Client: The target is a DUF6265 domain-containing protein from Bacteroidota.

Target sequence: MEVSKTTENFDWLLGNWKRNNEEAGKETFEVWEKTSNSEYIGLGFTMQNGDTIKQEKIKLIKLNGKWDMEVKVPEEAESIIFKMSEFDKNEFTCVNEVLDFPNKIKYWRNGDKINALVSGGDMEIPFEFEKIIEK

Starting antibody Fv, numbered sequentially along each chain: VH: EVKLVESGGGLVQPGGSLRLSCATSGFNVDDFHMAWVRQPPGKALEWLAFILSLFFDDTTDYSASVKGRFTISRDNSQSILYLQMNTLRAEDSATYYCARTEPNQPYFAYWGQGTLVTVSA VL: QVLMTQTPLSLPVSLGDQASISCRSSQSLVNSDGRIFLEWYLQKPGQSPKLLIYKMSNRASGVPDRFSGSGSGTDFTLKISRVEAEDLGVYYCFQSSYLPYTFGGGTKLEIK

Modelled complex:
């Protein structure tokens, strides 16, 4: 029996998410949408004292049979590309081949939560997100 | 032009506190990892602490010699890096440098001129 | 914590000589990604440190090609092919492969 790759989807990312493991005074959110079977768009932003202090557009896009994560911050001319090195139904890992530190981003589902880990060398920055339920 | 200018050094008694400032210009302070490094008179350089760029959540870490006593922080709106030094000891006497990395690198390419801290009774 | 040992502590030279400075780490500096972060800095008298070499063998911008770095997982060398007066000062190796980051003890390059 052979497992098909045609079930490549990351629909478990979809929704509005709030980070629950951050320092007081900051609120970080990620909003994920699916635009096609080969493209997801995320918007990440951090609020502090009523101001947006960080935002980025994230894109998971499949081109030529391979997934990339593109990260675009407003003040940068070019997107940062992390190539997806592995994935399954519950997780994926993306690696930037040019950056030396940090250079890896992993996302995985954890029940009703999503976790992410940004890493390189022996540095790890964990993110834990809970889904926001619209009232 | 990238510039880093430390200030806030001076004479302080053991057990005291001092806050160092690093005024920055020529770059967006949020976009880079930054650090504090010290050098006691006539001695080697010692890495003390870093703070990662905002993209990496301002994550901090410290050397064992200062962990729990010193706090690195950054005021992004004023382009200033800080080092809060509490519970100062005689062995903390040194010139203190702030430093900035190359983009997404752990090593430092730009240094300030340093500010002298003297801890004596 | 990774201990960085530099030798010699003092290196007297004549101008035009070749100089060689050694740095040894207490463990391999190859990190989990297979990369080595070993840097060399020069601190001239009364000045702050300046980056010479990054990632073992790459010269920083504006650094003359008479400076070269080489090494392996634990043994690293900085060479100066022809020492000039502006090269005098204290050289430090620095590892940023493993937290906490650490400097070597320094090597003073001076005229004999």
């Amino acid at each position: 029996m052979e497992v098909s790759k045609t079930t490549e989807n990351f629909d478990w990312l979809l929704g509005n998410w709030k980070r629950n493991n951050e320092e007081a005074g900051k609120e970080t959110f990620e909003v994920w949408e699916k635009t096609s079977n080969s493209e997801y768009i995320g918007l990440g932003f951090t609020m502090q004292n009523g101001d947006t202090i960080k935002q980025e557009k994230i894109k998971l896009i499949k081109l030529n049979g391979k997934w990339d994560m593109e990260v675009k911050v407003p003040e940068e001319a070019e997107s940062i590309i992390f190539k997806m090195s592995e994935f399954d139904k519950n997780e994926f890992t993306c690696v930037n081949e040019v950056l030396d530190f940090p250079n890896k981003i992993k996302y995985w589902r954890n029940g009703d939560k999503i976790n992410a880990l940004v890493s390189g060398g022996d540095m790890e920055i964990p993110f834990e997100f809970e889904k926001i339920i619209e009232k | 032009e990238v510039k880093l200018v430390e200030s806030g050094g001076g004479l302080v008694q053991p057990g005291g506190s001092l806050r160092l400032s690093c005024a920055t210009s020529g770059f967006n302070v949020d976009d880079f990892h930054m650090a504090w490094v010290r050098q006691p008179p006539g001695k080697a350089l010692e890495w003390l602490a870093f703070i990662l760029s905002l993209f990496f959540d301002d994550t901090t870490d410290y050397s064992a010699s200062v962990k729990g006593r010193f706090t690195i922080s950054r005021d992004n709106s004023q382009s200033i890096l800080y080092l809060q030094m509490n519970t100062l000891r005689a062995e903390d006497s040194a010139t203190y440098y702030c430093a900035r990395t190359e983009p997404n690198q752990p090593y430092f390419a730009y240094w300030g001129q340093g500010t002298l801290v003297t801890v004596s009774a | 914590q990774v201990l960085m040992t530099q030798t010699p502590l003092s290196l007297p030279v004549s101008l035009g000589d070749q100089a060689s400075i050694s740095c040894r780490s207490s463990q391999s500096l190859v990190n989990s990604d297979g990369r080595i972060f070993l840097e060399w800095y020069l601190q001239k008298p009364g000045q702050s440190p300046k980056l010479l070499i990054y990632k073992m063998s790459n010269r920083a911008s504006g650094v003359p090609d008479r400076f070269s770095g080489s090494g392996s997982g634990t043994d690293f060398t900085l060479k100066i092919s022809r020492v000039e007066a502006e090269d005098l000062g204290v050289y430090y190796c620095f590892q940023s492969s493993y937290l906490p980051y650490t400097f070597g003890g320094g090597t003073k390059l001076e005229i004999k």

Consultant: Every structure and binding effect here is computed, not measured.

Client: Is heavy L54S + light D33L a stronger binder, a weaker one, or no change?

Consultant: Much weaker, by prediction. Heavy L54 rests against target I53 and K54, while light D33 hydrogen-bonds to target N103 and G121. Serine offers less surface and leucine's side chain cannot hydrogen-bond, so either could be responsible. The variant's placement is uncertain.

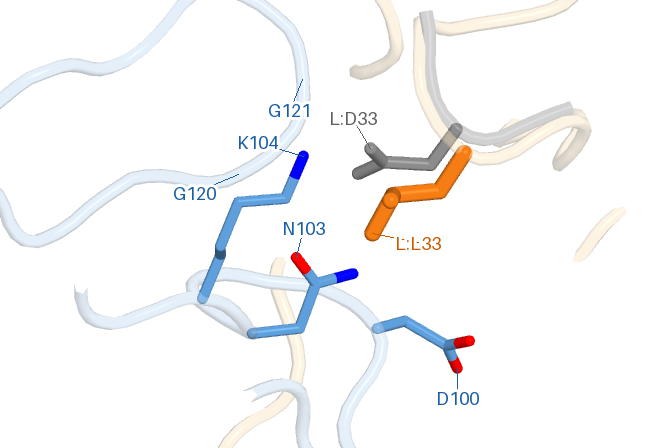
Light D33L overlaid on the earlier pose near target N103 and G121, with the old side chain gray, the new orange and target residues blue. In every panel, a dashed line is a polar contact in that particular model; a bond that most other predictions lack is treated as absent in the text.

Client: If we swap in heavy P106D, does the binder hold on any differently?

Consultant: Yes, it is predicted to lose hold badly. This CDR-H3 proline lies against target F101. No reliable pose emerges, but aspartate probably suits neither that aromatic ring nor the acidic target D100 nearby.

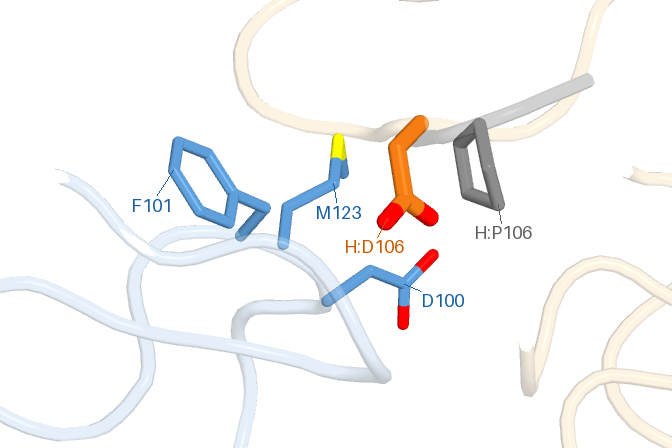
Heavy P106D with target D100, F101 and M123.

Client: Is heavy F55Y + light D33V favourable or unfavourable?

Consultant: Strongly unfavourable in the predictions. Heavy F55 touches target E56 and V71, where an added hydroxyl may not fit, and valine removes light D33's hydrogen-bonding group. Without a trustworthy pose or single mutants, I cannot separate them.

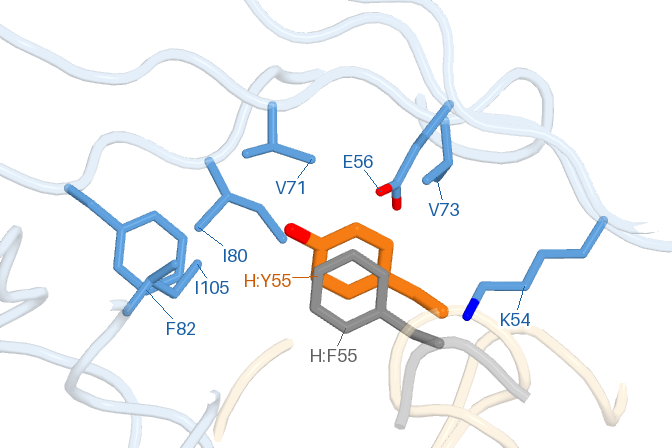
Heavy F55Y with target K54, E56 and V71.

Client: Heavy L54E + heavy F55S would impair recognition. True?

Consultant: True, severe impairment is predicted. These CDR-H2 residues cover target I53, K54, E56 and V71. The new contacts are unresolved, but making both polar plausibly gives up much of that packing.

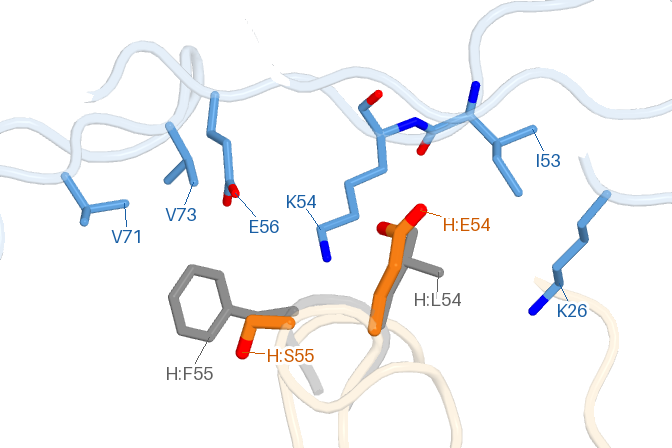
Heavy L54E + heavy F55S overlaid on the earlier pose near target I53, K54 and E56.

Client: Stronger, weaker or unchanged for heavy D58N + heavy N104I?

Consultant: Predicted weaker. Heavy D58 forms a salt bridge with target K26, which neutral asparagine cannot keep. Heavy N104 touches target L99 and pairs backbones with F101. Where the isoleucine settles is unclear, as is each mutation's share.

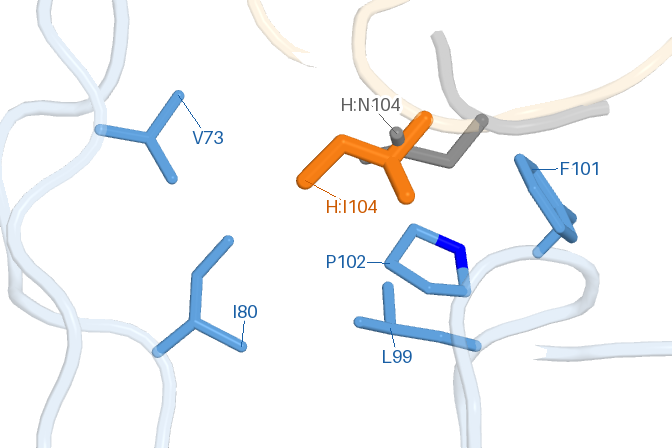
Heavy N104I with target L99, F101 and P102.

Client: Does heavy L54V + heavy F55N alter the grip?

Consultant: Yes, the modelled grip is far poorer, with no dependable pose. Valine stays hydrophobic but is shorter, and asparagine lacks the ring, so coverage of the target strand around K54 probably suffers again.

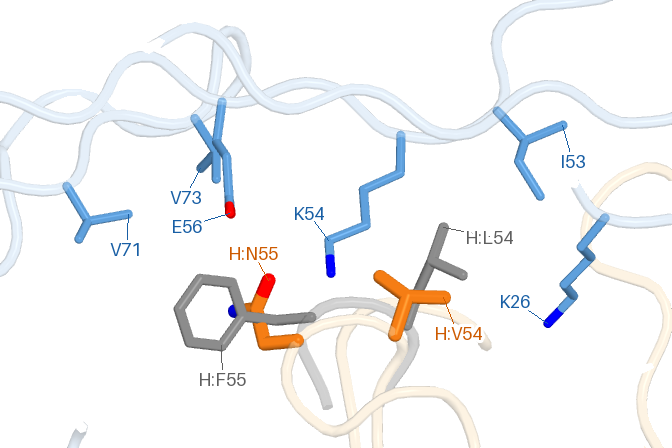
Heavy L54V + heavy F55N overlaid on the earlier pose near target I53, K54 and V71.

Client: Would you call heavy H33R favourable?

Consultant: No, it is computed to be very unfavourable. This CDR-H1 histidine leans on target F101. The variant cannot be placed with confidence, though a long, charged arginine may be hard to accommodate there.

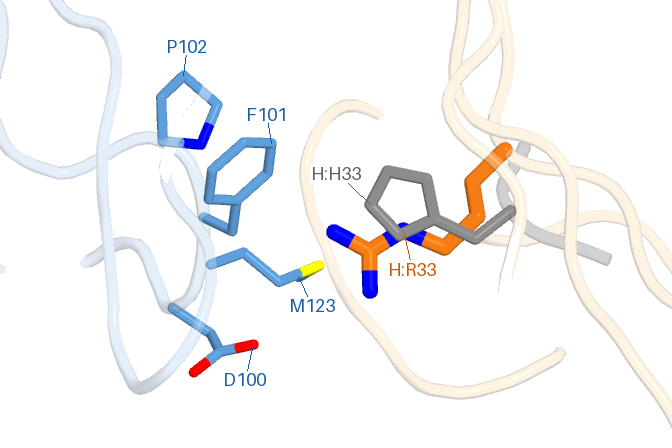
Heavy H33R with target D100, F101 and P102.

Client: True or false: heavy L52F harms recognition?

Consultant: True, the predicted harm is large. Heavy L52 nestles against target F101 and M123. Phenylalanine is also hydrophobic, so I suspect its bulk or shape, although the pose is too doubtful to confirm that.

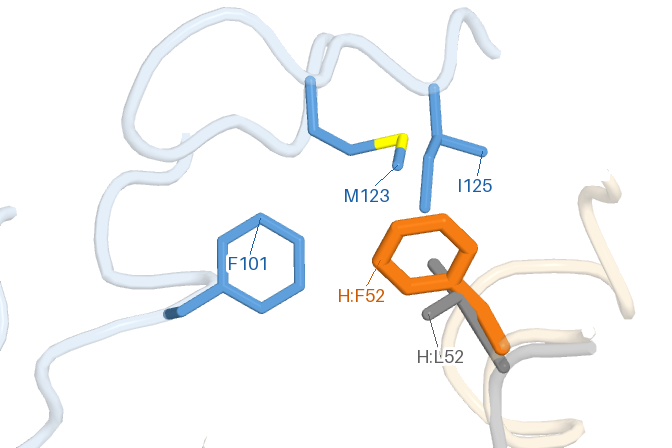
Heavy L52F overlaid on the earlier pose near target F101 and M123.

Client: Which bin for heavy D57P: stronger, weaker or no change?

Consultant: Weaker, as modelled. Heavy D57 makes a salt bridge with target R19. Proline removes the charge and may distort CDR-H2, but no clear pose distinguishes those explanations.

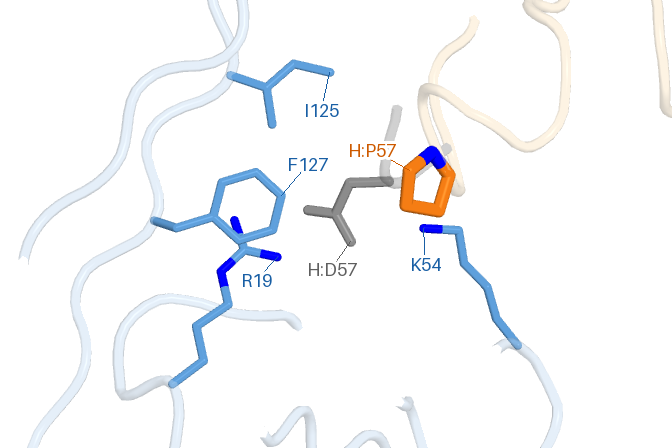
Heavy D57P with target R19 and K54.

Client: With heavy P106L, does the hold change?

Consultant: Yes, it is predicted to hold far better. Where proline touched only target F101, leucine reaches D100, F101 and M123, and its backbone hydrogen-bonds to D100. A larger hydrophobic side chain and a freed backbone NH likely both help. Heavy H33 gains a hydrogen bond to target F101's backbone, although heavy F56 leaves target I125. This becomes the best design so far.

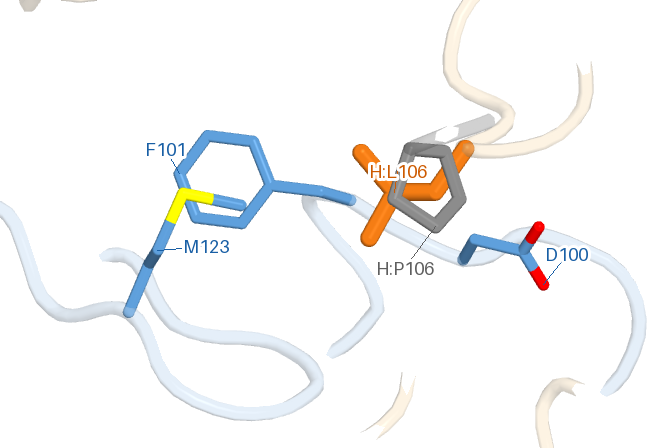
Heavy P106L with target D100, F101 and M123.

Client: On that design, is heavy L52F + light R35D favourable or unfavourable?

Consultant: Highly unfavourable, by prediction. Light R35 hydrogen-bonds to the backbone of target N96 and L99 and lies against E97 and N103, whereas aspartate makes no lasting contact. Heavy F52 still touches target F101 and M123, but heavy F50 loses M123. Since L52F fared badly alone earlier, both mutations may contribute.

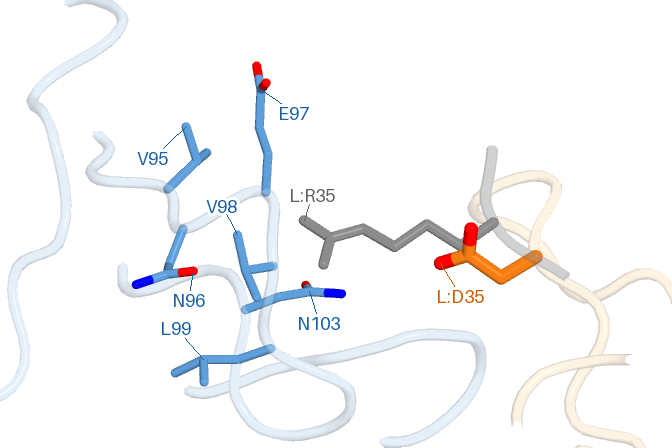
Light R35D with target N96, E97, L99 and N103.

Client: Heavy H33Y + heavy N104Y would impair recognition. Is that so?

Consultant: No, recognition is predicted to improve. Heavy Y33 keeps the hydrogen bond to target F101's backbone and adds packing against that residue. Heavy Y104 preserves the backbone pairing with target D100 and F101 and the L99 contact, gives up P102, and reaches I80 and E76, hydrogen-bonding to the latter. Tyrosine's ring and hydroxyl seem to suit these partly polar sites, though neither mutation can be credited alone. Both join heavy P106L in the best design so far.

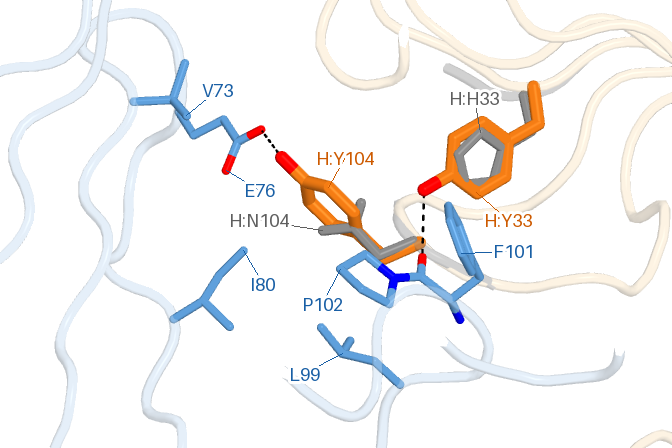
Heavy H33Y + heavy N104Y with target E76, I80, L99 and F101.

Client: How would you sort heavy F55Q + light R35Y?

Consultant: As a much weaker predicted binder. Glutamine replaces the ring that now meets target K54, E56 and V73, and tyrosine replaces the arginine bonded to target N96 and L99. Either loss could matter, and the new arrangement is uncertain.

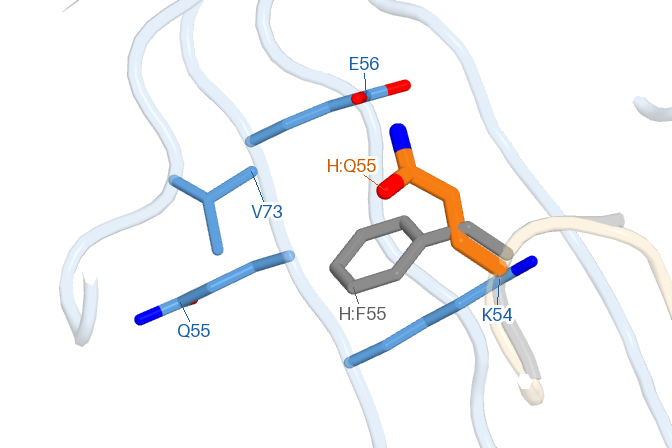
Heavy F55Q overlaid on the earlier pose near target K54, E56 and V73.

Client: Does swapping in light Y98F affect the hold?

Consultant: Not really, the prediction is about the same. Either ring in CDR-L3 only grazes target D122, so the hydroxyl appears dispensable. The best design so far keeps its tyrosine.

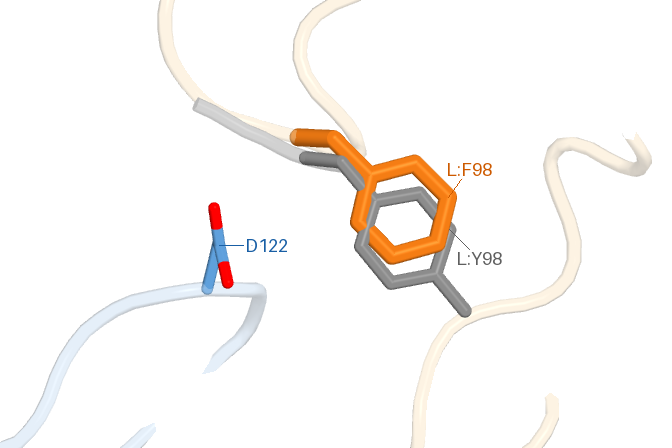
Light Y98F with target D122.

Client: Favourable or unfavourable: heavy L106D?

Consultant: Very unfavourable, as computed. Aspartate retains the backbone hydrogen bond to target D100 but loses F101 and M123 and puts negative charge beside D100. Heavy Q105 also loses its hydrogen bonds to the target backbone. This suggests leucine's advantage depends on its side chain, beyond simply replacing proline.

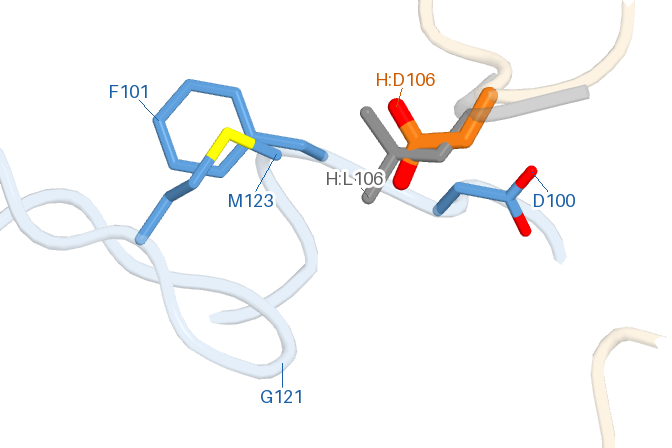
Heavy L106D with target D100, F101 and M123.

Client: Is it true that heavy F56W + light R35S impairs recognition?

Consultant: True, according to the prediction. Tryptophan keeps heavy F56's contacts with target F101, P102 and V118 and adds I125, but heavy L54 parts from target K54. Serine merely brushes target N103, dropping light R35's hydrogen bonds. That loss may outweigh the extra packing, though the tryptophan could also be at fault.

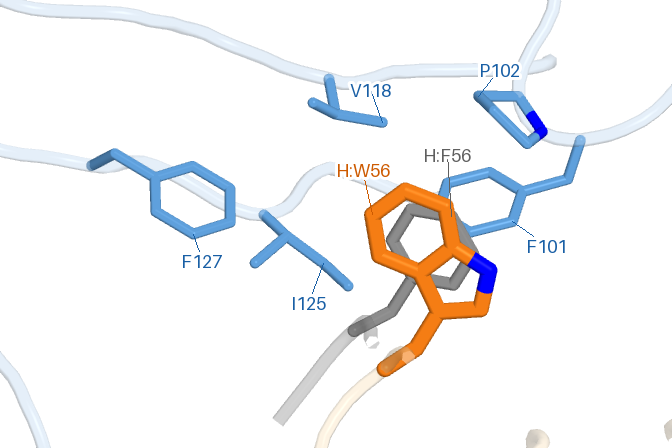
Heavy F56W with target F101, P102, V118 and I125.

Client: Which design is best overall?

Consultant: Heavy H33Y + heavy N104Y + heavy P106L, predicted to bind far better than the start, with a confidently modelled interface.

Its sequence is: VH: EVKLVESGGGLVQPGGSLRLSCATSGFNVDDFYMAWVRQPPGKALEWLAFILSLFFDDTTDYSASVKGRFTISRDNSQSILYLQMNTLRAEDSATYYCARTEPYQLYFAYWGQGTLVTVSA VL: QVLMTQTPLSLPVSLGDQASISCRSSQSLVNSDGRIFLEWYLQKPGQSPKLLIYKMSNRASGVPDRFSGSGSGTDFTLKISRVEAEDLGVYYCFQSSYLPYTFGGGTKLEIK

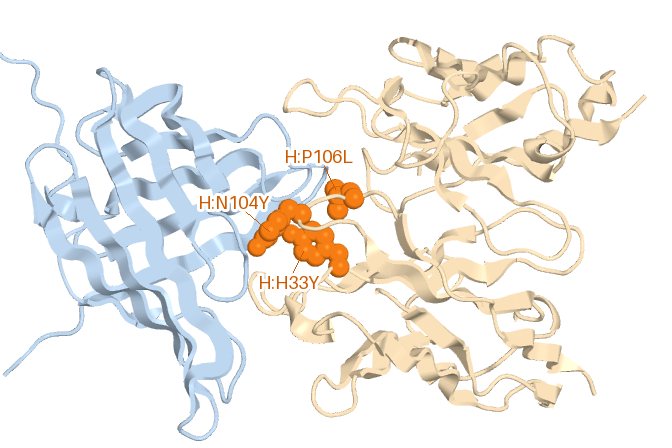
The final complex, with the target pale blue, the binder pale orange and the mutated side chains as orange spheres.

Client: So what does this target want from a binder?

Consultant: The predictions favour a close hydrophobic fit around target F101 and M123, with leucine at heavy 106 and 52. They also favour tyrosines at heavy 33 and 104, judged as a pair, with heavy 104 reaching target E76 and I80 while pairing backbones with the D100–F101 loop.

Around that core, they favour keeping heavy L54 and F55 on the strand bearing target K54, heavy F56 against target P102 and V118, and heavy D57 and D58 opposite target R19 and K26. Light D33 and R35 supply hydrogen bonds, and light K55 a salt bridge to target D100. Of these, only heavy D57 was changed alone, so the case for the others is less direct. Light 98 tolerates either tyrosine or phenylalanine.

They argue against aspartate at heavy 106, arginine at heavy 33, phenylalanine at heavy 52 and proline at heavy 57, and against making heavy 54 and 55 smaller or more polar together.